User: The target is the C-terminal Firmicutes-type domain of a TetR transcriptional regulator from Lactobacillus; its sequence is MKNKEISLNTKREFARALKKLLKKEPLNKITVCELLTLTNKSRPTFYYHFRDVPDLIKWTVQDEIINLLEQSKGYEKWYDDLYQIFQYFSVNPTLGRAIYENLDIKQFNAIFREPQNRILLGYIDEVISKEKLHVSQKDRDFIAHFFTGGFTEIIIDWLNNGQKETPEEMRDMFRRTQKDVIVHCLKMADQSHKS
The binder is an 81-residue minibinder, and the starting design is SSEERRDKVSMVRLVNVQLDYLDPEDVLDNLRNVVKDKDSLIKYLKDLIEITKELRATDDPEESDQTIEALKKLLEIVKAE

Here is the predicted structure of the unmutated complex.
């Protein structure tokens, strides 16, 4: 068993303990000491992996979302991924409140923007190939950053309003307002290179 | 409907990921946030089991079998209430 896998298992043990404590108290009251007691791990082991408790919850959510998004395959992956993010938080709304209240924009971007950007670039490359478009690397990257930024902000707003919309309602709003918009932007960028 | 099936496929995938981070009982608590009624939850769990069996043909069969086993355990917990 590789050292990386042992390290991942240790991090996941702390994540399990964190999720149990979040059922009983807000994130800002959870201490490293409580986590050590529940995991039977040492204080140096915790600090080897994490700076503090907010760093643990950031890592926990980030790792779960990355693994969830890597399970999706196929043509409609982008919409399935959006639905899965909303579904992820809908099953445990306490977690969404904890991260909204305790994480900053850089931490939100690490959780949502970076993984979504990678997946959206994959979708964009499929559209470029299928539609036989000629889009510069710069325009490709700009379009991906623009849309992942917008989607990340929509997730943040949804967490802020207490997750009032269901995952299905959020998916329906994206379908009604954003369907084919990315394809349209790519086609416009193709025309801009015909000079 | 086919959309309802796709939503349950998404939930099967979520359960599979959550098993790396949660005890089965905590996964059940998450499902109770989605389906509040006991009889509805029993039906929902049975539906997830059947969908996971269908996905086994195209997904990793060992991961599918792990998820099926976990869902069956959750179903028995709910029935015993």
């Amino acid at each position: 068993m590789k050292n990386k896998e042992i390290s991942l298992n240790t991090k996941r043990e702390f994540a399990r303990a964190l999720k149990k404590l979040l059922k009983k108290e807000p994130l800002n009251k959870i201490t490293v000491c409580e986590l050590l007691t529940l995991t039977n791990k040492s204080r140096p082991t915790f600090y080897y992996h994490f700076r503090d408790v907010p760093d643990l919850i950031k890592w926990t959510v980030q790792d779960e979302i990355i693994n969830l998004l890597e399970q999706s395959k196929g043509y409609e992956k982008w919409y399935d991924d959006l639905y899965q993010i909303f579904q992820y938080f809908s099953v445990n709304p306490t977690l969404g409140r904890a991260i909204y209240e305790n994480l900053d924009i850089k931490q939100f971007n690490a959780i949502f923007r970076e993984p979504q950007n990678r997946i959206l670039l994959g979708y964009i490359d499929e559209v470029i190939s299928k539609e036989k478009l000629h889009v510069s690397q710069k325009d490709r990257d700009f379009i991906a950053h623009f849309f992942t930024g917008g989607f990340t902000e929509i997730i943040i707003d949804w967490l802020n309003n207490g997750q009032k919309e269901t995952p299905e309602e959020m998916r329906d709003m994206f379908r009604r307002t954003q369907k084919d918009v990315i394809v349209h932007c790519l086609k416009m960028a193709d025309q801009s290179h015909k000079s | 409907s086919s959309e309802e099936r796709r939503d349950k496929v998404s939930m099967v995938r979520l359960v599979n990921v959550q098993l790396d981070y949660l005890d089965p009982e905590d996964v059940l608590d998450n499902l109770r946030n989605v389906v509040k009624d006991k009889d509805s939850l029993i039906k929902y769990l049975k539906d997830l089991i059947e969908i996971t069996k269908e996905l086994r043909a195209t997904d990793d069969p060992e991961e599918s079998d792990q998820t099926i086993e976990a869902l069956k355990k959750l179903l028995e917990i709910v029935k015993a209430e």
Where does the one sit on the other?

Expert: Everything here about structure and binding is inferred by computation, not observed in an experiment. In the model, the binder lays its long first helix and the start of its second across a mostly helical face of the target. The middle of that face is greasy and aromatic: Leu68, Tyr83, Tyr88 and Val91. Basic residues flank it, with Arg12, Arg16, Lys19, Lys20 and Lys23 on one side and Arg171 and Arg175 on the other. A few acids, such as Asp63, Glu64 and Glu168, sit among them. The binder's Leu14 and Val17 cover the greasy middle, while its acidic residues face the basic flanks.

User: Start with L14I + Y21F on helix 1. Leu14 nestles among the target's Leu68, Gln87, Tyr88 and Val91; Tyr21 hydrogen-bonds to Arg12, Asp63 and Asn67 and lies against Arg12 and Glu64. Does this design retain, exceed or fall short of the parent's predicted binding?

Expert: It falls short of it, by prediction, so the starting design remains the parent. Ile14 loses Val91, and Phe21 rests on Arg12, Ala15, Arg16 and Glu64 without any hydrogen bond. Phenylalanine has no hydroxyl, which probably matters beside so many polar groups, but the two substitutions can't be separated.

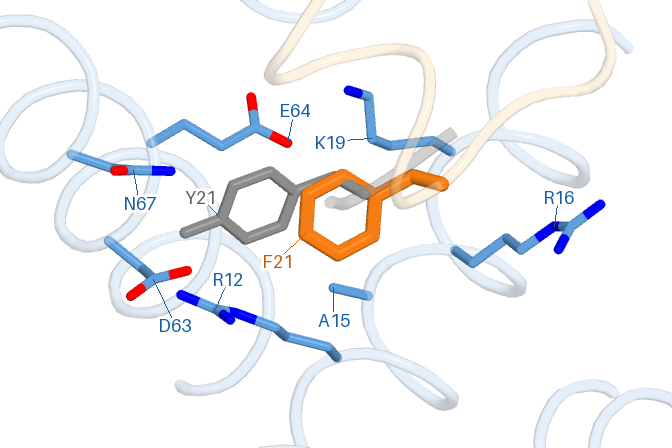
Y21F beside the target's Arg12, Asp63, Glu64 and Asn67, with the old side chain gray, the new one orange and the target's residues blue. These views use one predicted model apiece and draw its polar contacts as dashes; only those that persist from model to model count as bonds in the text.

User: Suppose someone swaps in D7Y + L22V. On helix 1, Asp7 touches Tyr83, pairs with Arg171, sits uncomfortably near the like-charged Glu168, and its backbone hydrogen-bonds to Gln87. Leu22, in the loop after the helix, covers Lys19. Is that an upgrade for predicted binding?

Expert: No, a large predicted downgrade. The model no longer places this binder with confidence, so there are no new contacts to read. Tyrosine is bulky and uncharged where a small acid paired with Arg171, which may be part of the trouble; L22V could also contribute.

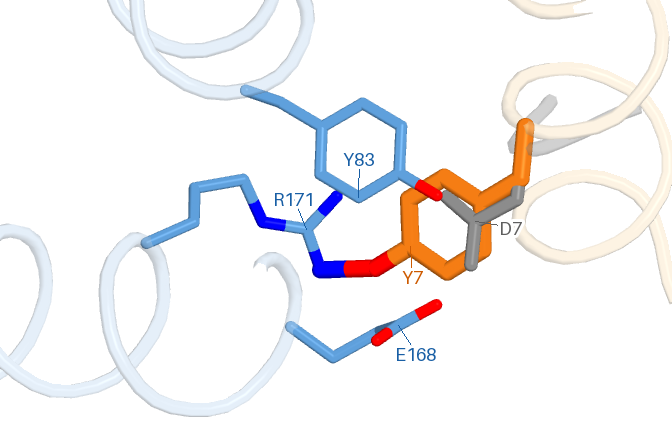
D7Y beside the target's Tyr83, Glu168 and Arg171.

User: Next is M11S + N33D. Met11, on helix 1, covers Gln87 and Val91. Asn33, on helix 2, lies against Val91 and its side chain hydrogen-bonds to that residue's backbone. Better, worse or tie?

Expert: Worse, and by a wide margin in the predictions. Again the binder has no dependable placement. Serine is smaller and more polar than methionine, so it likely covers Val91 poorly, though N33D changes a second anchor at the same time.

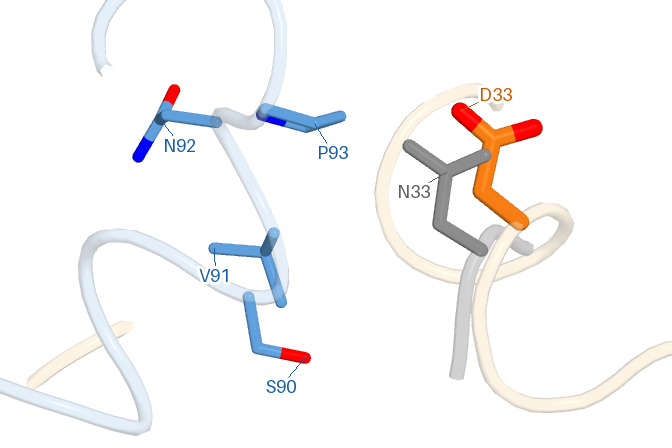
N33D beside the target's Ser90, Val91, Asn92 and Pro93.

User: Now D20N + Y21F, still against the starting design. Asp20 forms a salt bridge with Arg12, and its backbone hydrogen-bonds to Arg16. Tyr21 has the hydrogen bonds to Arg12, Asp63 and Asn67 that you described. Is predicted binding increased, decreased or unchanged?

Expert: Decreased, according to the model. Asn20 still touches Arg12 and keeps the backbone bond to Arg16, but the salt bridge is gone. Phe21 reaches Arg12, Ala15, Lys19, Thr60 and Glu64, again with no hydrogen bond. Less charge pairing and less hydrogen bonding together fit the result; neither substitution can be blamed alone.

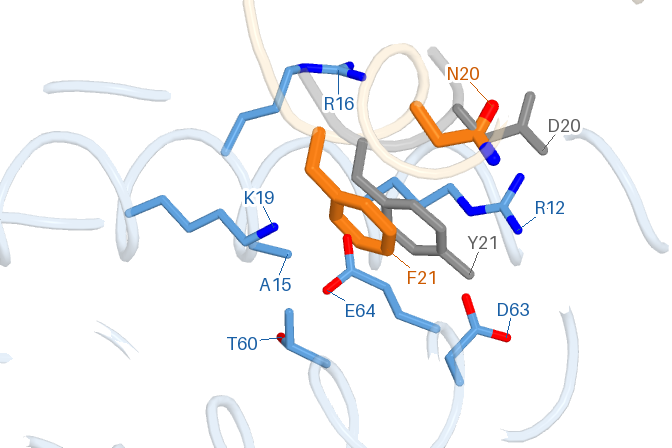
D20N + Y21F beside the target's Arg12, Arg16, Lys19, Thr60, Asp63 and Glu64.

User: What about E3D + N30S? Glu3, near the start of helix 1, lies on Arg171 and pairs with both Arg171 and Arg175. Asn30, on helix 2, rests against Val91. Does the design retain, exceed or fall short of the parent's predicted binding?

Expert: It exceeds it, by prediction, and becomes the new parent. The contacts don't explain why: Asp3 keeps only the salt bridge to Arg175, and Ser30 still rests on Val91. Nearby, the binder's Val34 now also reaches Ser90, a small gain that may not account for the change.

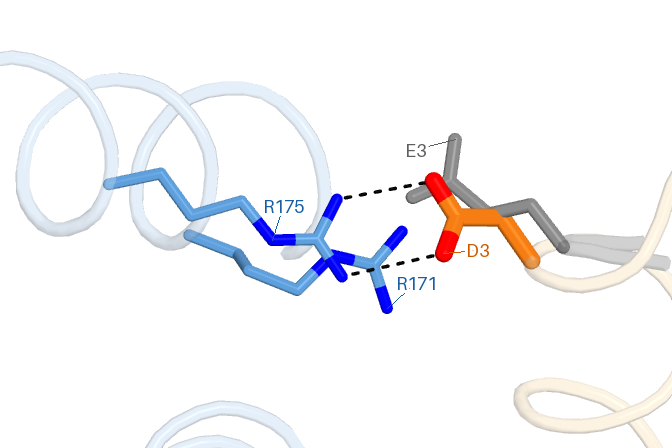
E3D beside the target's Arg171 and Arg175.

User: With Asp3 and Ser30 in place, suppose someone swaps in L14W + V17L. Leu14 still fills the space among Leu68, Gln87, Tyr88 and Val91, and Val17, one turn along, covers Glu64, Asn67 and Leu68. Would that be an upgrade?

Expert: No, a predicted downgrade, and the parent stays. Trp14 keeps Leu68, Tyr88 and Val91 but loses Gln87, while Leu17 touches what Val17 did. Elsewhere, Ser10 leaves Tyr83 and Gln87 to hydrogen-bond with Tyr75, and Asp20 loses its salt bridge to Arg12. Tryptophan's size may be what disturbs its neighbors, but V17L adds bulk too.

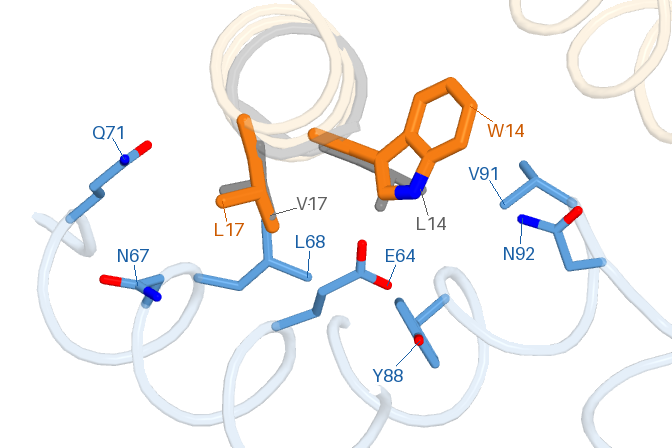
L14W + V17L beside the target's Glu64, Asn67, Leu68, Tyr88 and Val91.

User: D7N + D20N trades two acids for their neutral counterparts. Asp7 has its pairing with Arg171, its contact with Tyr83, its backbone bond to Gln87 and its awkward neighbor Glu168. Asp20 touches and pairs with Arg12, with its backbone bonded to Arg16. Better, worse or tie?

Expert: A tie, as predicted, so the parent is unchanged. Asn7 holds Tyr83 and the backbone bond, and swaps the salt bridge for a hydrogen bond to Arg171. Asn20 keeps its place on Arg12 and the bond to Arg16, without the charge pairing. Perhaps relief from Glu168 offsets the lost salt bridges, but the pair can't show that.

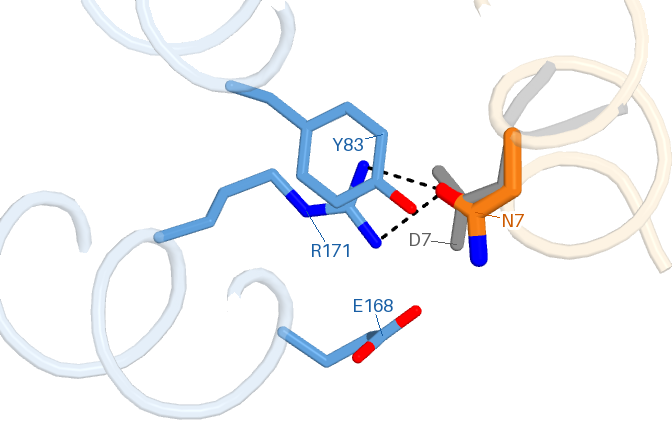
D7N beside the target's Tyr83, Glu168 and Arg171.

User: Then D7N + D26E, with Asp20 left alone. Asp7 has the same contacts as before, and Asp26, at the start of helix 2, forms a salt bridge with Lys23. How is predicted binding affected: increased, decreased or unchanged?

Expert: Decreased, in the model's estimate. Asn7 makes the same contacts as in the previous design, but Glu26 has no steady partner on the target. Asp20's backbone bond to Arg16, Tyr21's bond to Arg12 and Leu22's cover on Lys19 also go. Glutamate has aspartate's charge on a longer side chain, and that extra length may not suit this spot.

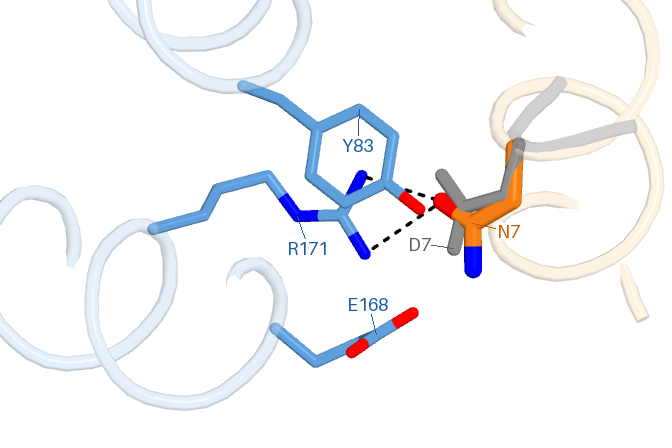
D7N, here alongside D26E, beside the target's Tyr83, Glu168 and Arg171.

User: L14R + D59N is next. Leu14 has its usual greasy surroundings, and Asp59 lies in a loop with no steady contact to the target. Does this one retain, exceed or fall short of the parent's predicted binding?

Expert: It falls far short of it in the predictions, and the binder's placement is lost. The likely reason is a charged arginine where leucine sat against Leu68, Tyr88 and Val91. Asp59 had no steady contact to lose, though D59N isn't tested alone.

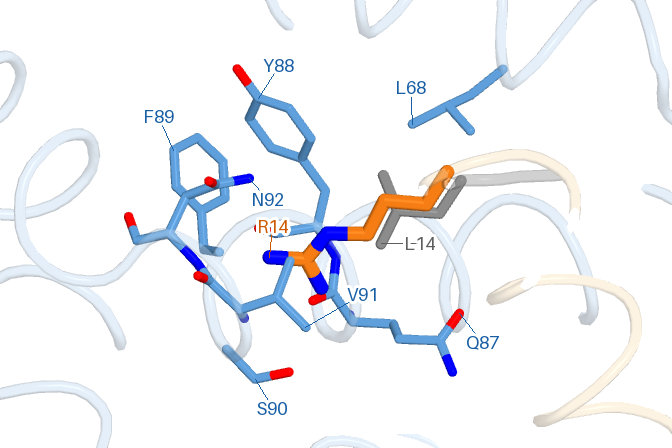
L14R, laid onto the earlier design's pose, beside the target's Leu68, Gln87, Tyr88 and Val91.

User: Suppose S10M + N33A goes in. Ser10, on helix 1, touches Tyr83 and hydrogen-bonds to Gln87. Asn33 bonds to the backbone of Val91 and lies against Pro93. An upgrade?

Expert: No, a predicted downgrade. Met10 spreads over Asp80, Tyr83 and Gln84, and its backbone bonds to Gln84, but the link to Gln87 is gone. Ala33 only grazes Ser90 and Val91. Ser30 picks up a bond to Val91's backbone, yet Met11 loses its own backbone bond to Gln87. Alanine can't replace asparagine's side-chain hydrogen bond, which probably costs something here.

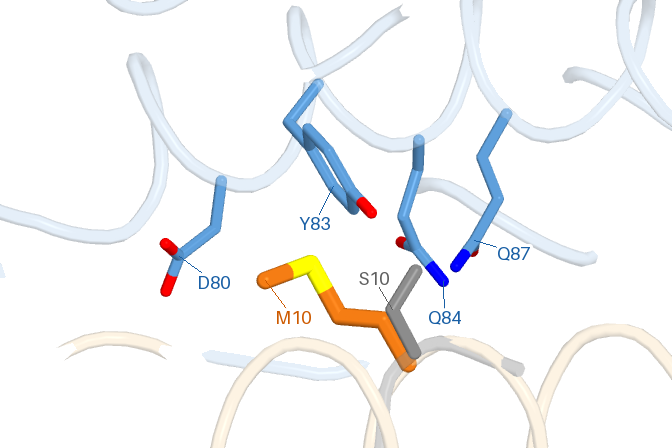
S10M beside the target's Asp80, Tyr83, Gln84 and Gln87.

User: L14E + N16L puts an acid at position 14 and a greasy residue at 16. Leu14's contacts are as before, and Asn16 makes only slight contact with Gln71. Better, worse or tie?

Expert: Worse, with a large predicted loss and no trustworthy placement. A negative charge among Leu68, Tyr88 and Val91 is the likelier problem, since that surface is largely greasy. N16L's share is unknown.

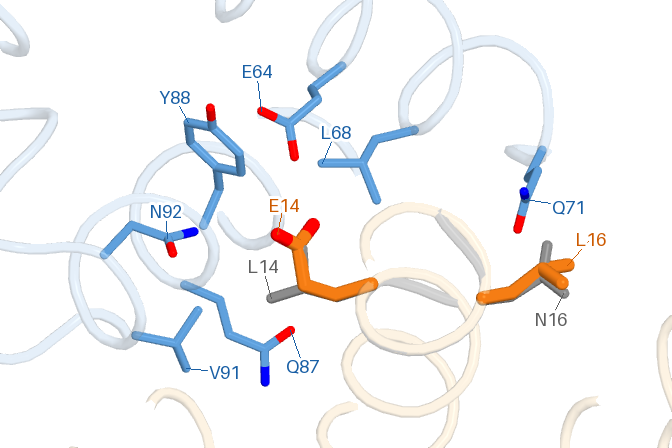
L14E + N16L, laid onto the earlier design's pose, beside the target's Leu68, Gln71, Gln87, Tyr88 and Val91.

User: R6Y + L14F brings in two aromatics. Arg6, near the start of helix 1, pairs with Asp80 but is close to the like-charged Arg175. Leu14 is in its familiar spot. Is predicted binding increased, decreased or unchanged?

Expert: Decreased, the predictions say. Tyr6 lies on Asp80 and Tyr83 and hydrogen-bonds to Asp80's backbone, while Phe14 keeps Tyr88 and Val91 but loses Leu68 and Gln87. Asn16 and Gln18 gain hydrogen bonds, yet Met11's bond to Gln87, Asp23's salt bridge to Lys20 and Asn33's contact with Pro93 disappear. Phenylalanine's bulkier ring may fit less well than leucine, though R6Y could share the cost.

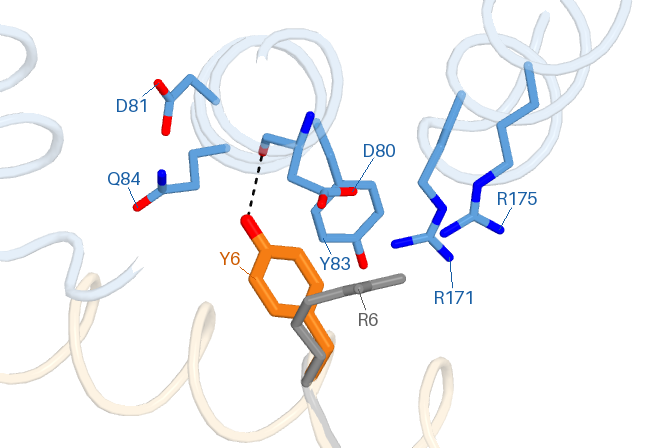
R6Y beside the target's Asp80, Tyr83, Arg171 and Arg175.

User: Now to helix 2 with V27M + D29W. Val27 has no steady contact with the target, and Asp29 forms a salt bridge with Lys23. Retains, exceeds or falls short?

Expert: It exceeds the parent's predicted binding and takes over as parent. Met27 still has no steady contact. Trp29 gives up the salt bridge but covers Lys23, Pro93 and Thr94, and Ser30 gains a bond to Val91's backbone. A broad aromatic surface over that edge is the plausible source, though the two substitutions came together.

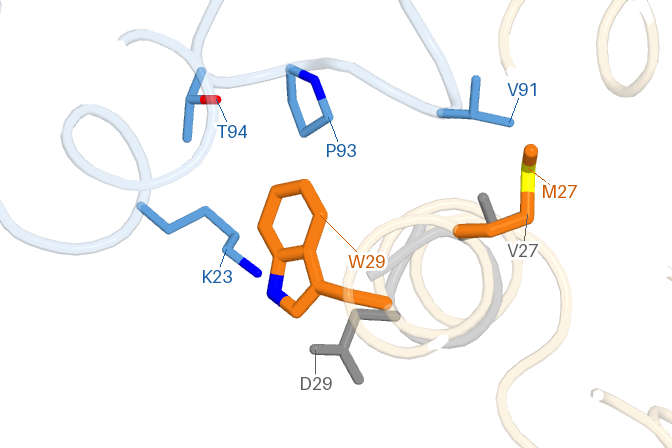
V27M + D29W beside the target's Lys23, Val91, Pro93 and Thr94.

User: With Met27 and Trp29 carried along, suppose someone swaps in N16Y + L22W. Asn16 now hydrogen-bonds to Gln71, and Leu22 covers Lys19. Would that improve predicted binding?

Expert: No, it is a steep predicted downgrade. Tyr16 just brushes Gln71 with no hydrogen bond, and Trp22 makes only light contact with Arg16 and Lys23. Val17 loses Glu64, Gln18 its bond to Asn92, and Asp20 its contact with Arg12. Both newcomers are much bulkier, which may be why neighboring contacts suffer.

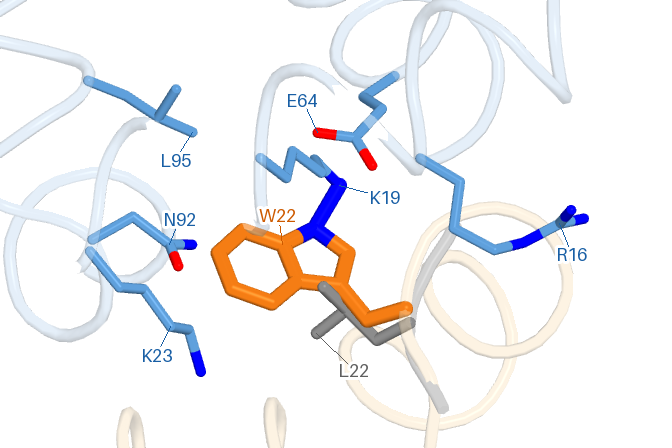
L22W beside the target's Arg16, Lys19, Lys23 and Glu64.

User: D7I + R13H returns to helix 1. Asp7 still has Tyr83, Arg171, Glu168 and the backbone bond to Gln87. Arg13 lies along Gln71. Better, worse or tie?

Expert: Worse, by prediction. Ile7 touches Tyr83 and Glu168 and keeps the backbone bond, but it has nothing polar to offer Arg171. His13 makes only faint contact with Leu68, Gln71 and Gln84. The lost polar partner for Arg171 is a reasonable suspect, with R13H a possible accomplice.

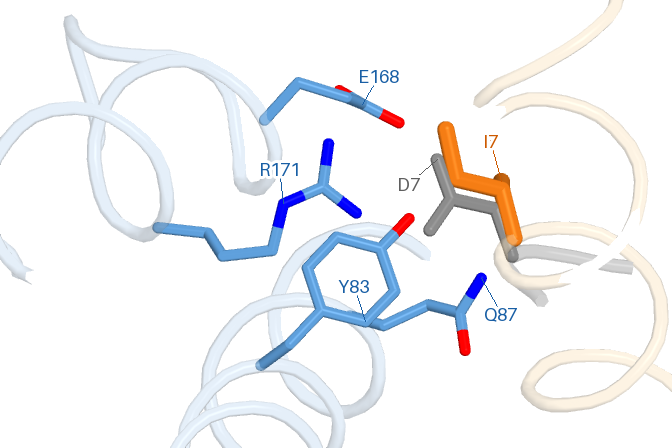
D7I beside the target's Tyr83, Gln87, Glu168 and Arg171.

User: And D7N + S30N, which restores the original asparagine at 30? Asp7's contacts are unchanged, while Ser30 rests on Val91 and hydrogen-bonds to its backbone. Is predicted binding increased, decreased or unchanged?

Expert: Increased, in the model, so this is the new parent. Asn7 hydrogen-bonds to Tyr83, Glu168 and Arg171, and keeps the backbone bond to Gln87. Asn30 still rests on Val91 but lacks serine's bond. Gln18 switches its hydrogen bond from Asn92 to Glu64, and Trp29 shifts from Pro93 to Asn92. A neutral, polar residue probably suits a spot between an acid and a base, though S30N may contribute.

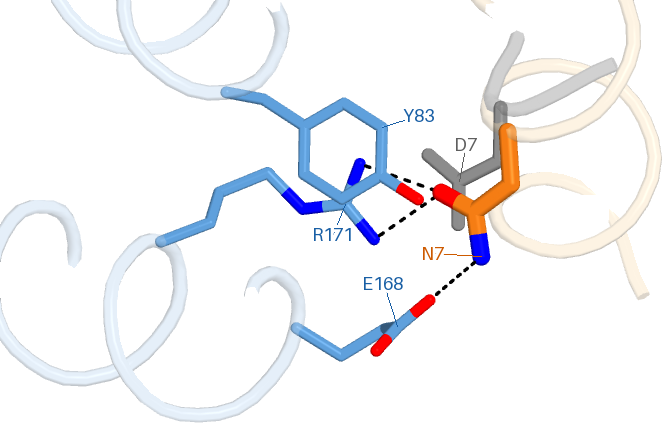
D7N, here alongside S30N, beside the target's Tyr83, Glu168 and Arg171.

User: From that parent, N7F + D26I. Asn7 has the hydrogen bonds you just listed, and Asp26 touches Lys20 and pairs with Lys20 and Lys23. Does it retain, exceed or fall short?

Expert: It falls well short in the predictions, with no reliable placement. Phenylalanine can't hydrogen-bond to Glu168 or Arg171, and isoleucine can't pair with the two lysines. Either loss could be responsible, or both.

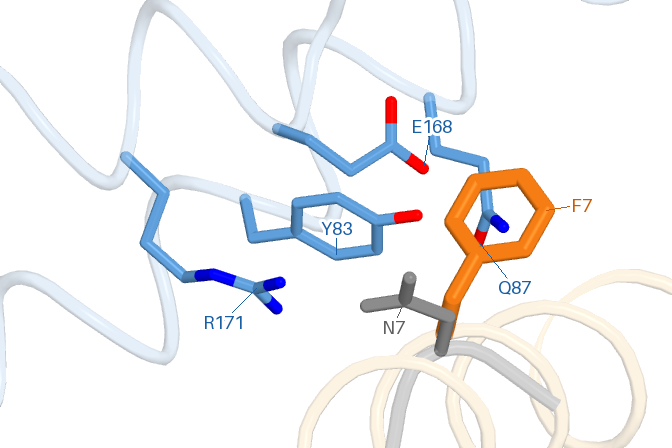
N7F, laid onto the earlier design's pose, beside the target's Tyr83, Gln87, Glu168 and Arg171.

User: Suppose S10E + Y21E goes in. Ser10 touches Tyr83 and hydrogen-bonds to Gln87; Tyr21 bonds to Arg12 and Asp63 and lies against Arg12 and Glu64. An upgrade?

Expert: No, a severe predicted downgrade, and once more the placement is lost. At 21, a new negative charge would sit near Asp63 and Glu64, a likely source of repulsion despite Arg12. S10E may also do harm.

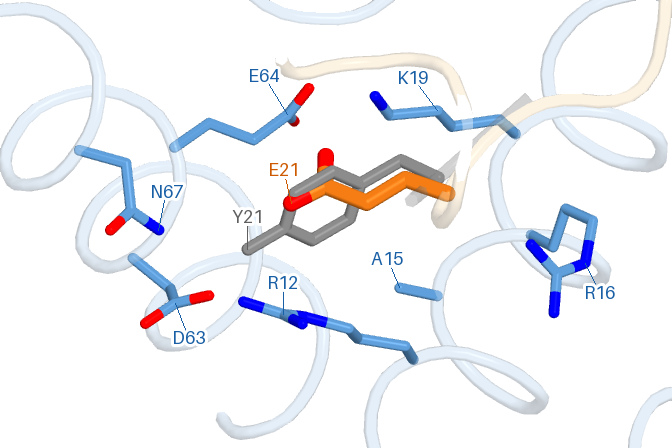
Y21E, laid onto the earlier design's pose, beside the target's Arg12, Asp63, Glu64 and Asn67.

User: So which design stands at the end?

Expert: The parent from D7N + S30N. It differs from the start by E3D, D7N, V27M and D29W, and is predicted to bind far better. Its sequence is SSDERRNKVSMVRLVNVQLDYLDPEDMLWNLRNVVKDKDSLIKYLKDLIEITKELRATDDPEESDQTIEALKKLLEIVKAE

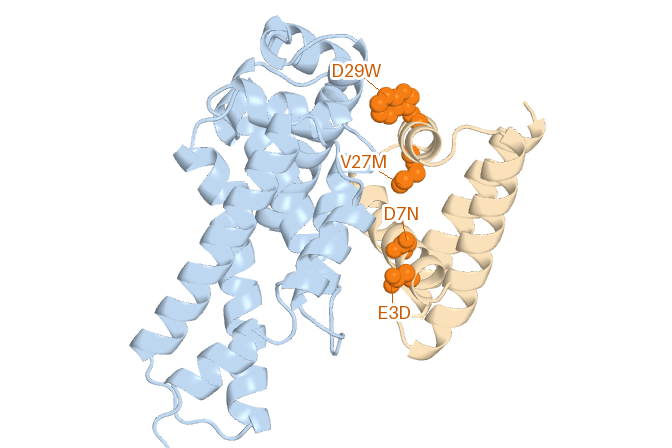
The whole final complex, with the target pale blue, the binder pale orange, and the side chains that differ from the start as orange spheres.

User: What does this target seem to want from a binder?

Expert: The predictions favor a leucine at 14, against Leu68, Tyr88 and Val91. Isoleucine, tryptophan and phenylalanine all came out worse there, and arginine and glutamate far worse, though always with a second substitution. Met11 and Val17 help cover the same greasy strip.

Around it, polar groups need matching. Position 21 favors tyrosine, which can hydrogen-bond as well as cover; phenylalanine did worse twice, and glutamate much worse. Position 7 favors a small polar residue: asparagine is in the best design, but it also appeared in a tie and a loss, so its benefit depends on its company or is modest. Large or greasy side chains there fared badly. Ser10 and Asn33 look worth keeping for their hydrogen bonds.

Facing the lysines and Arg12, acids at 20, 23 and 26 make sensible partners. Aspartate at 26 looks preferable to glutamate or isoleucine, while the case for a charge at 20 is less settled. At 29, a broad aromatic seems to serve better than an acid, though it was tested only with V27M. Position 30 tolerates serine or asparagine, with no clear preference.

What to avoid, then, is charge in the greasy center, bulk at 7, and casual changes at 16 or 22, where the designs tried fell far behind, always with another substitution that may share the blame.